# An antibody Fv against a DUF2442 domain-containing protein

The binder covers a mixed surface of strands, helices and loops on a DUF2442 domain-containing protein from Alphaproteobacteria. The sequence used may be a single domain of that protein.

Target sequence: MASANISEVRITAAHDGEAELLVTLTFANGGRSLVTLDEFAARTLLASTNASTSEQLIGVSWDQVRDALIASSNRFTEHTA

Starting Fv: VH: QVQLVQSGAEVKKPGSSVKVSCKASGGTISRDYIHWVRQAPGQGLEWIGRIDLSDGTTNYNQKFKGRATITADKSTSTAYMELSSLRSEDTAVYYCARSEYQRQYLLQYWGQGTLVTVSS VL: QIQLTQSPSSLSASVGDRVTITCSASSSSLYLYWYQQKPGKAPKAWIYYADVLASGVPSRFSGSGSGTDYTLTISSLQPEDFATYYCQQYSNGLITFGGGTKVEIK

Predicted starting complex, target first:
Amino acid sequence: MASANISEVRITAAHDGEAELLVTLTFANGGRSLVTLDEFAARTLLASTNASTSEQLIGVSWDQVRDALIASSNRFTEHTA
Amino acid sequence: QVQLVQSGAEVKKPGSSVKVSCKASGGTISRDYIHWVRQAPGQGLEWIGRIDLSDGTTNYNQKFKGRATITADKSTSTAYMELSSLRSEDTAVYYCARSEYQRQYLLQYWGQGTLVTVSS
Amino acid sequence: QIQLTQSPSSLSASVGDRVTITCSASSSSLYLYWYQQKPGKAPKAWIYYADVLASGVPSRFSGSGSGTDYTLTISSLQPEDFATYYCQQYSNGLITFGGGTKVEIK
Repeated sequence: MASANISEVRITAAHDGEAELLVTLTFANGGRSLVTLDEFAARTLLASTNASTSEQLIGVSWDQVRDALIASSNRFTEHTA
Repeated sequence: QVQLVQSGAEVKKPGSSVKVSCKASGGTISRDYIHWVRQAPGQGLEWIGRIDLSDGTTNYNQKFKGRATITADKSTSTAYMELSSLRSEDTAVYYCARSEYQRQYLLQYWGQGTLVTVSS
Repeated sequence: QIQLTQSPSSLSASVGDRVTITCSASSSSLYLYWYQQKPGKAPKAWIYYADVLASGVPSRFSGSGSGTDYTLTISSLQPEDFATYYCQQYSNGLITFGGGTKVEIK
């Protein structure tokens, strides 16, 4: 099984001064990956998981983290189709 | 909209240096990296390194450490890649690429490429 | 540093064929991307985060995998899909590309 879940969460400041959420995802095989969410992605993740604190994100799946990252990236796509 | 425009093709002799420019427009400069990637004729993509436009810090592929120098001029939003001690194996198209959200490291925007030919 | 092994290095296939290409990494990461490149053109971002299609990418493309083993699949190959496909990973400040898979018409 290659799924990954949040095992650690930390709030930090980016070098531009905005808040960021640093999450550690642990794979079933014990591998670990660090993922950084900007403020928008973090707020999106909290909303989509019905979490009110970052600590409540422990156990959240990579799929939900990925969707929040995509939502954040989509803010910068301009189109008026 | 994000655009990357590179300097024109170069023909160089072995042992010389080349400096390729990449002018960036659009996007948020304080959050962007400019990467350099080369592709020899008929070969794959090879990452050379990158520069953080906000503070000038760089990371390099170990293969090019000592020969490649990546710099930027923040006032003109232009990045440069200089490759020294050129050999025929350095003949390639050199691309600049820009990653949005420097922490994601997706090479989302690419310049048109600059052909550098090294021949005697 | 992550090493990426793509296979096959090239393949020939007919329009309508199912095509699968693989990318194996030496260590786990969540930053796995695919690019499509046509001759004479810069690469285009094609698949993000292993399995998310970039805007405008046809639904016959799919990506799968996690950890170290990843695939790109074209369910029914079309003439416009003949190109070279590269995987890419990020780890510890460094970017690594796979060697590429050239997809040619038979």

On the target, the strands present nonpolar L25, F27 and V35 along with polar E20, S33 and T36. Helical residues from W62 to R75 continue the surface, and loops add H15, D38 and F76 to T80.

Binder residues are marked HC (heavy chain) or LC (light chain) and numbered sequentially along each chain, not by an antibody scheme. Every structure and outcome here comes from computation, with nothing measured in an assay. Each variant is compared with the parent sequence, the best design up to that point. The starting Fv has no reliable placement on the target.

## HC Q102→Y

HC Q102 lies in CDR-H3 and has no assignable contacts in the starting Fv. Tyrosine scores below the parent sequence and is dropped. The variant also lacks a dependable pose, so no contact explains the result.

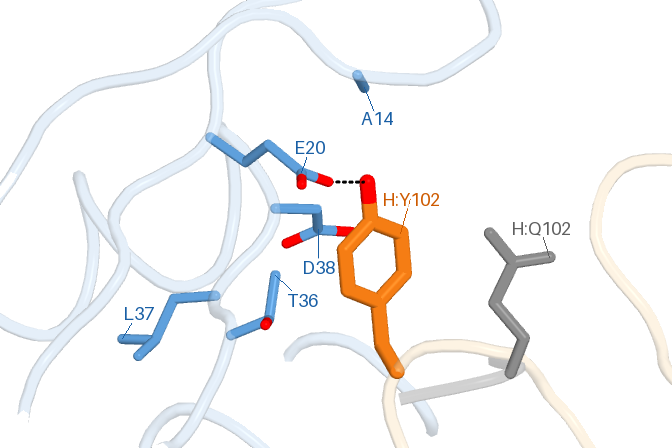
HC Q102→Y, with the old binder laid onto the new pose, shows the old side chain in gray, the new in orange, and target residues including E20, T36 and D38 in blue. Throughout, dashed lines are the polar contacts of just the one model drawn; a bond that most other predictions lack is treated as absent in the text.

## HC Q104→P + LC D51→G

These mutations put proline in CDR-H3 and remove a charge from CDR-L2, at positions with no established partners. The pair is disfavored by the calculation. Placement remains uncertain, and the two effects cannot be separated.

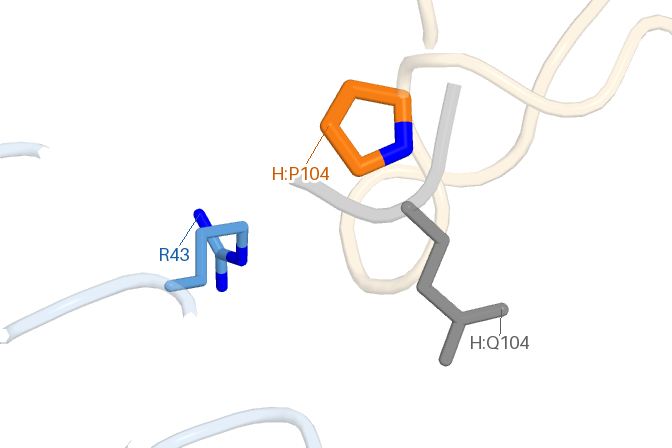
HC Q104→P appears near target R43, with the old binder laid onto the new pose.

## LC Y49→N

A small amide replaces a CDR-L2 aromatic ring whose contacts are undefined. The mutation is expected to hurt. With neither design settled on the target, the cause is unclear.

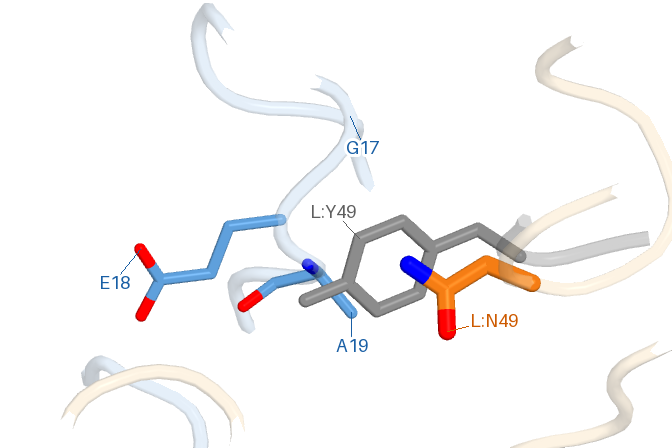
LC Y49→N is shown with target G17, E18 and A19, the old binder superimposed on the new pose.

## LC L30→E

LC L30, in CDR-L1 and likewise without known partners, becomes acidic. This variant is a poorer predicted binder and yields no trustworthy pose. The starting Fv remains the parent sequence.

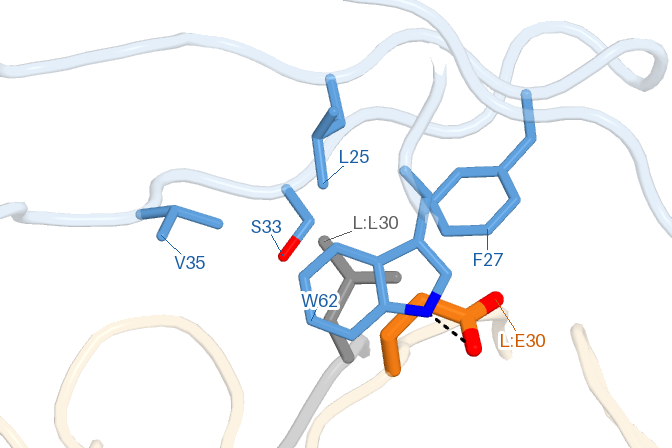
LC L30→E is drawn among target L25, F27, S33, V35 and W62.

## LC L30→V

The same leucine becomes valine, which is shorter and still nonpolar. The variant scores far above the parent sequence and replaces it.

The Fv now has a well-defined pose. LC V30 rests against target L25, F27 and W62, and its backbone hydrogen-bonds to target S33. This hydrophobic patch probably accommodates a compact side chain better than a longer or charged one.

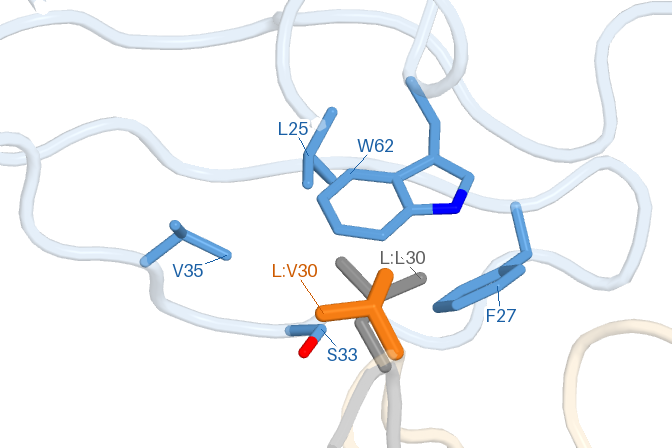
LC L30→V is shown with target L25, F27, S33, V35 and W62.

## HC Q102→Y + LC Y31→L

In the parent sequence, HC Q102 lies against target S73 and F76, while LC Y31 in CDR-L1 meets target V35. Together the mutations are predicted to boost binding, and both are carried forward.

HC Y102 keeps the glutamine's partners and adds target D38, whereas LC L31 only grazes target L34. HC Y101 gains contact with target D38 and HC Q104 with target L69, while LC S66 loses its packing against target S3. Broader CDR-H3 packing may explain the gain, but neither mutation can take the credit alone. The same tyrosine is disfavored in the starting Fv, so its value may depend on the surrounding sequence.

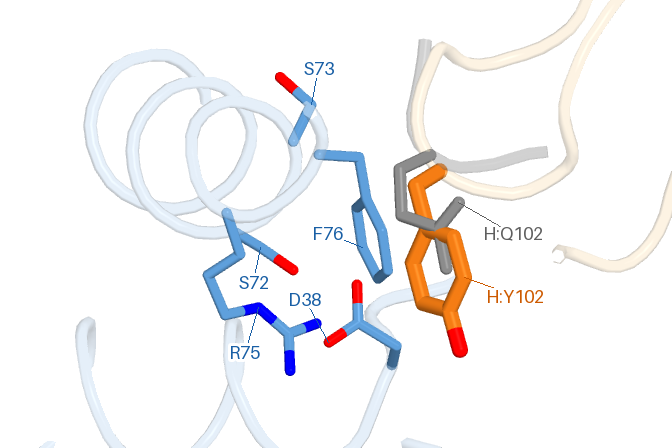
HC Q102→Y appears beside target D38, S73 and F76.

## HC Y102→Q + HC Q104→R

HC Y102 spans target D38, S73 and F76. HC Q104 hydrogen-bonds to the backbone of target T36 and touches target L69. Changing both gives a much poorer predicted binder, which is set aside.

HC Q102 retains only target F76, and HC R104 leans on target T36 without the hydrogen bond. Target H15 trades packing with HC R31 for a hydrogen bond with HC D52. Losses at either mutated position could account for the decline.

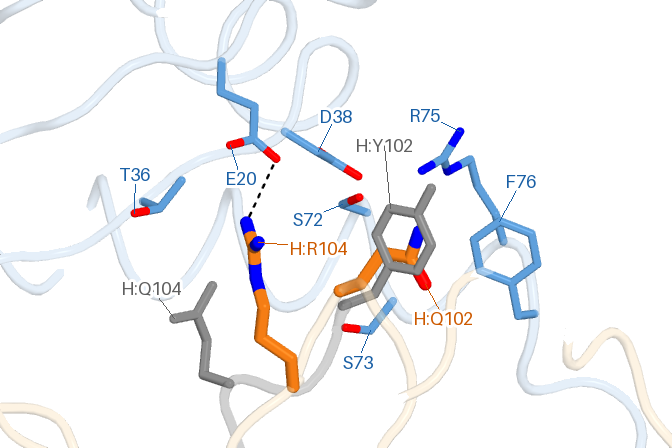
HC Y102→Q + HC Q104→R is shown with target T36, D38, S73 and F76.

## HC E100→R

This mutation reverses the charge of a CDR-H3 residue with no consistent target contact. The variant scores about level with the parent sequence, which stays in place.

Arginine finds no lasting partner either. HC R103 gains a hydrogen bond to target S73 and LC L31 reaches target V35, but HC Y101 loses target E20 and HC Y102 loses target D38. These shifts may offset each other.

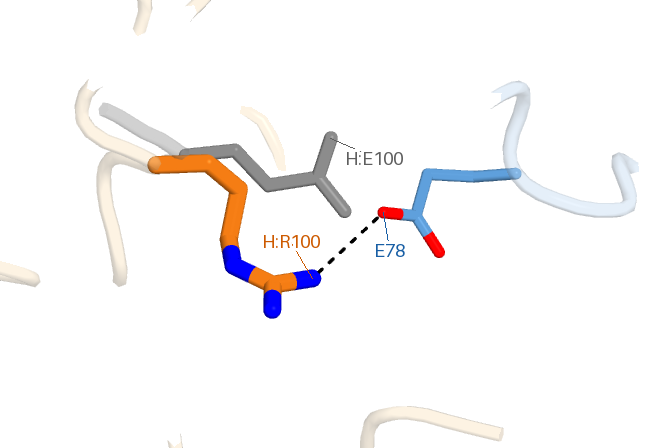
HC E100→R is drawn with target E78.

## LC V30→L

Leucine returns in place of the valine that contacts target L25, F27 and W62 and bonds through its backbone to target S33. The reversion is predicted to diminish binding, so valine stays.

Leucine reaches the same patch but touches target S33 without the hydrogen bond. LC S28 loses target G31, and LC Y49 loses target W62. The extra bulk plausibly displaces neighboring parts of the light chain.

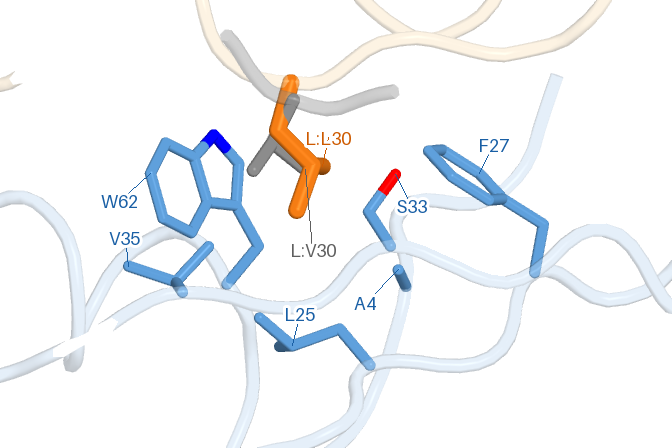
LC V30→L appears among target L25, F27, S33 and W62.

## HC Q104→F

An aromatic ring replaces the amide of HC Q104, which bonds to the target T36 backbone and lies against target L69. The calculation strongly disfavors the mutation.

Phenylalanine contacts target V35, T36 and L69, but its side chain cannot hydrogen-bond to the backbone. Elsewhere, LC S28 gains a bond to target N29 and HC R103 loses its packing with target S73. Added nonpolar contact seems a poor substitute for glutamine's polar fit.

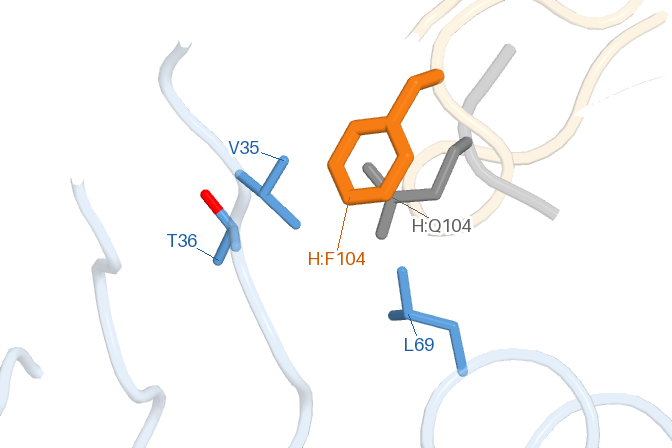
HC Q104→F is shown against target V35, T36 and L69.

## HC Y102→G

Glycine removes the ring that covers target D38, S73 and F76. This variant scores far below the parent sequence.

Only a faint contact with target D38 survives at this position. LC V30 loses its bond to target S33 and LC Y49 loses target W62. New contacts, including a salt bridge from HC R31 to target E18, do not compensate. In this pose the ring appears important, although glycine may also make the loop too flexible.

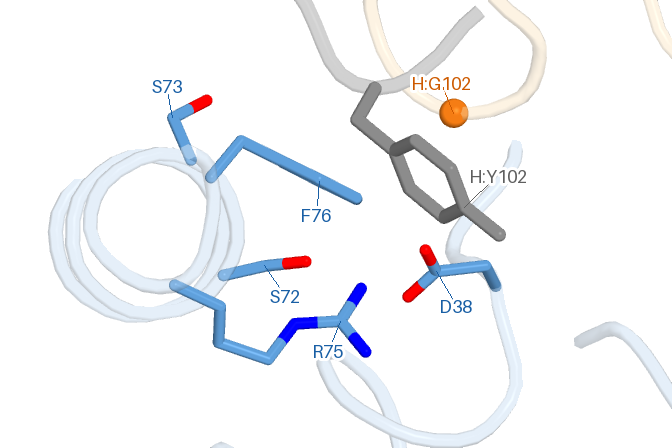
HC Y102→G is drawn with target D38, S73 and F76.

## HC Q104→W + HC Y109→T

HC Q104 engages target T36 and L69, while HC Y109, at the end of CDR-H3, rests on target H79. The pair is expected to hurt substantially.

The Fv can no longer be placed reliably. A poor fit for tryptophan would agree with the phenylalanine result, but removing HC Y109 may contribute too.

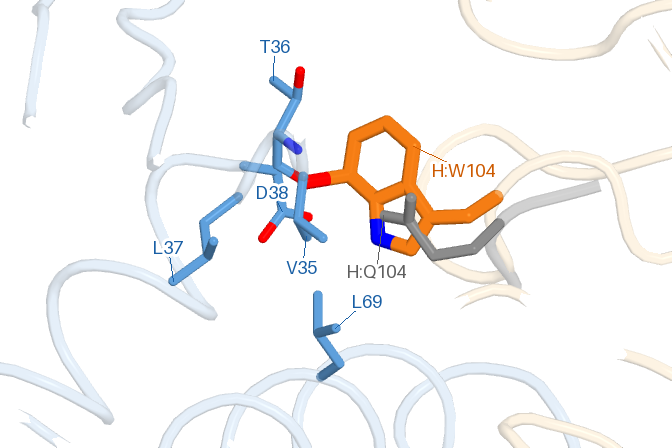
HC Q104→W appears with target V35, T36, D38 and L69.

## HC Y101→N

HC Y101 in CDR-H3 hydrogen-bonds to target E20 and packs against both it and target D38. Asparagine makes a poorer predicted binder and is not kept.

HC N101 just brushes target E20, and HC Y102 loses target D38. The amide can donate a hydrogen bond but probably lacks tyrosine's reach and packing surface.

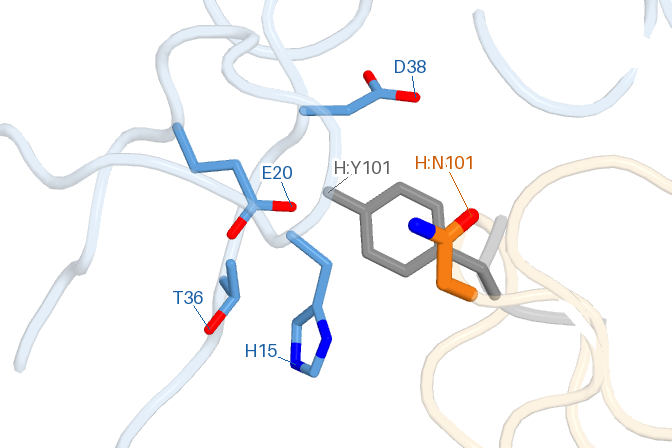
HC Y101→N is shown near target H15, E20, T36 and D38.

## HC T28→F + LC Y49→E

HC T28 in CDR-H1 has only marginal contact with target F76, whereas LC Y49 lies across target W62, R66, L69 and I70. The combination is heavily disfavored by the calculation.

No dependable pose remains. Putting a carboxylate against a largely hydrophobic helical face is a plausible cause, even with target R66 nearby, but the effect of HC F28 is not isolated.

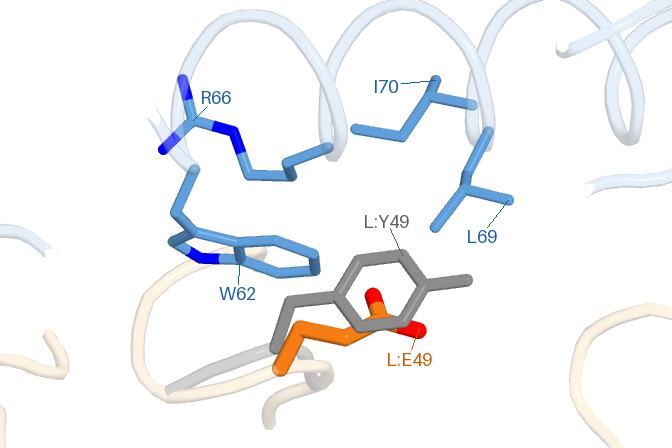
LC Y49→E is drawn with target W62, R66, L69 and I70, the variant laid onto the earlier design's pose.

## LC V30→P

Proline replaces the valine that sits on target L25, F27 and W62 and makes a backbone bond to target S33. The mutation is expected to help, and this variant becomes the parent sequence.

LC P30 keeps the nonpolar partners and adds target V35. LC S28 gains a hydrogen bond to target N29, while HC Y101 loses packing with target E20 but still bonds to it. The bond to target S33 is gone, so it appears dispensable. Proline's compact ring probably fits the patch well and may stiffen CDR-L1.

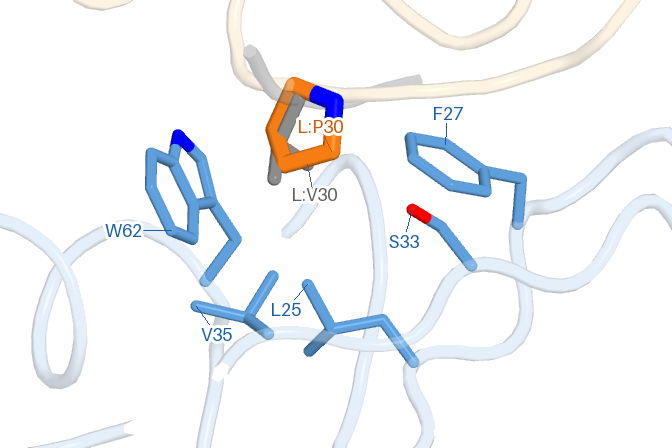
LC V30→P appears among target L25, F27, S33, V35 and W62.

## HC Y101→D

Aspartate replaces the tyrosine that bonds to target E20 and touches target D38. It is predicted to diminish binding sharply.

HC D101 holds no persistent contact. Packing also disappears between HC Y102 and target D38, HC R103 and target S73, and LC P30 and target V35. Aspartate is as short as asparagine and likely adds repulsion from the acidic target residues.

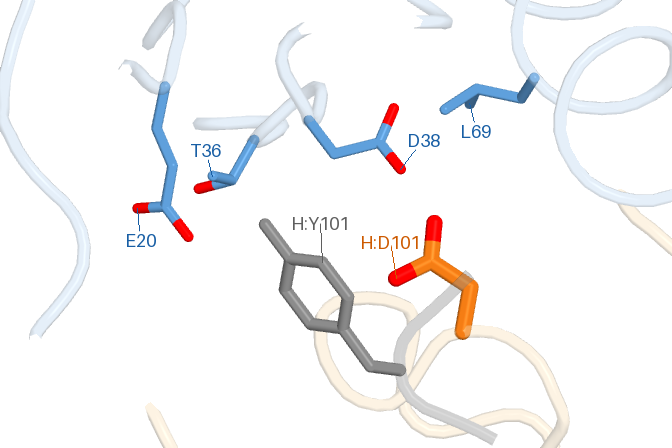
HC Y101→D is shown with target E20, T36, D38 and L69.

## LC L31→D

LC L31, which only skims target W62 in the parent sequence, becomes acidic. The variant scores far below its parent and is discarded.

Its placement is uncertain, and the leucine's slight contact does not explain so large an effect. A charge beside the hydrophobic patch may be costly to bury, or may reshape CDR-L1.

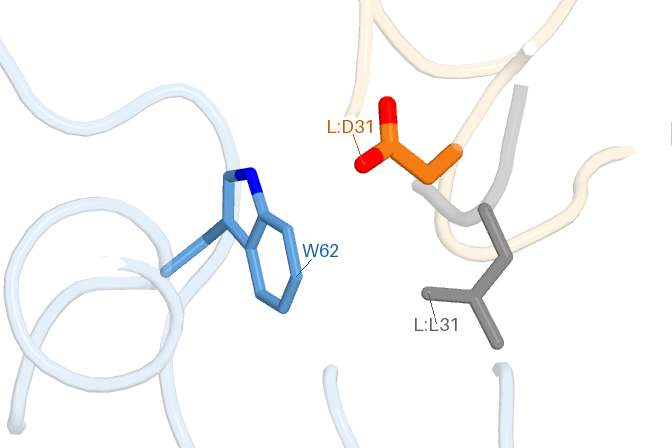
LC L31→D appears with target W62, the variant laid onto the earlier design's pose.

## HC Q102→Y + LC L30→P + LC Y31→L

The best design carries these three mutations. It is a far better predicted binder than the starting Fv, with a confidently modelled interface.

Final Fv: VH: QVQLVQSGAEVKKPGSSVKVSCKASGGTISRDYIHWVRQAPGQGLEWIGRIDLSDGTTNYNQKFKGRATITADKSTSTAYMELSSLRSEDTAVYYCARSEYYRQYLLQYWGQGTLVTVSS VL: QIQLTQSPSSLSASVGDRVTITCSASSSSPLLYWYQQKPGKAPKAWIYYADVLASGVPSRFSGSGSGTDYTLTISSLQPEDFATYYCQQYSNGLITFGGGTKVEIK

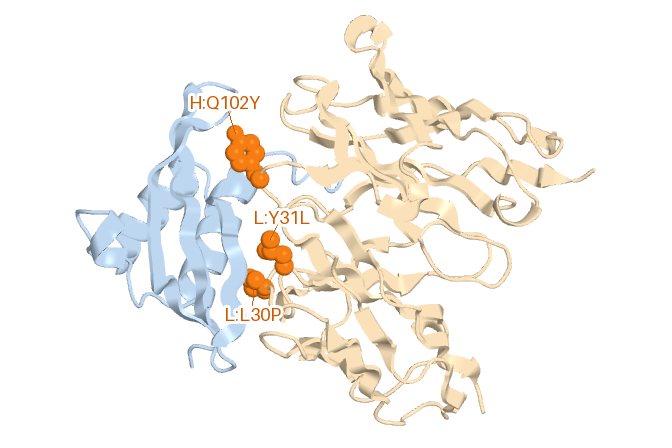
The whole final complex shows the target in pale blue and the binder in pale orange, with the side chains from HC Q102→Y + LC L30→P + LC Y31→L as orange spheres.

## What this target wants from a binder

In the light chain, the predictions favor a compact nonpolar residue at LC 30 against target L25, F27, V35 and W62, with proline ahead of valine and valine ahead of leucine. LC Y49 covers the helical face, though its replacements give only indirect evidence that an aromatic ring is needed.

In CDR-H3, they favor tyrosine at HC 101 to reach target E20, tyrosine at HC 102 across target D38, S73 and F76 in this pose, and glutamine at HC 104 to bond with the target T36 backbone.

The final model also has salt bridges from HC R31 to target D16, HC R103 to target E78, and LC D51 to target R66, although LC D51 lies near the like charge of target D63. None is tested alone. HC E100 bonds to target T77 in this model, but tolerates charge reversal in an earlier parent sequence.

The calculation disfavors acidic residues at LC 30, LC 31 and HC 101, small replacements for HC Y101 or HC Y102, and aromatic bulk in place of the hydrogen-bonding amide at HC 104.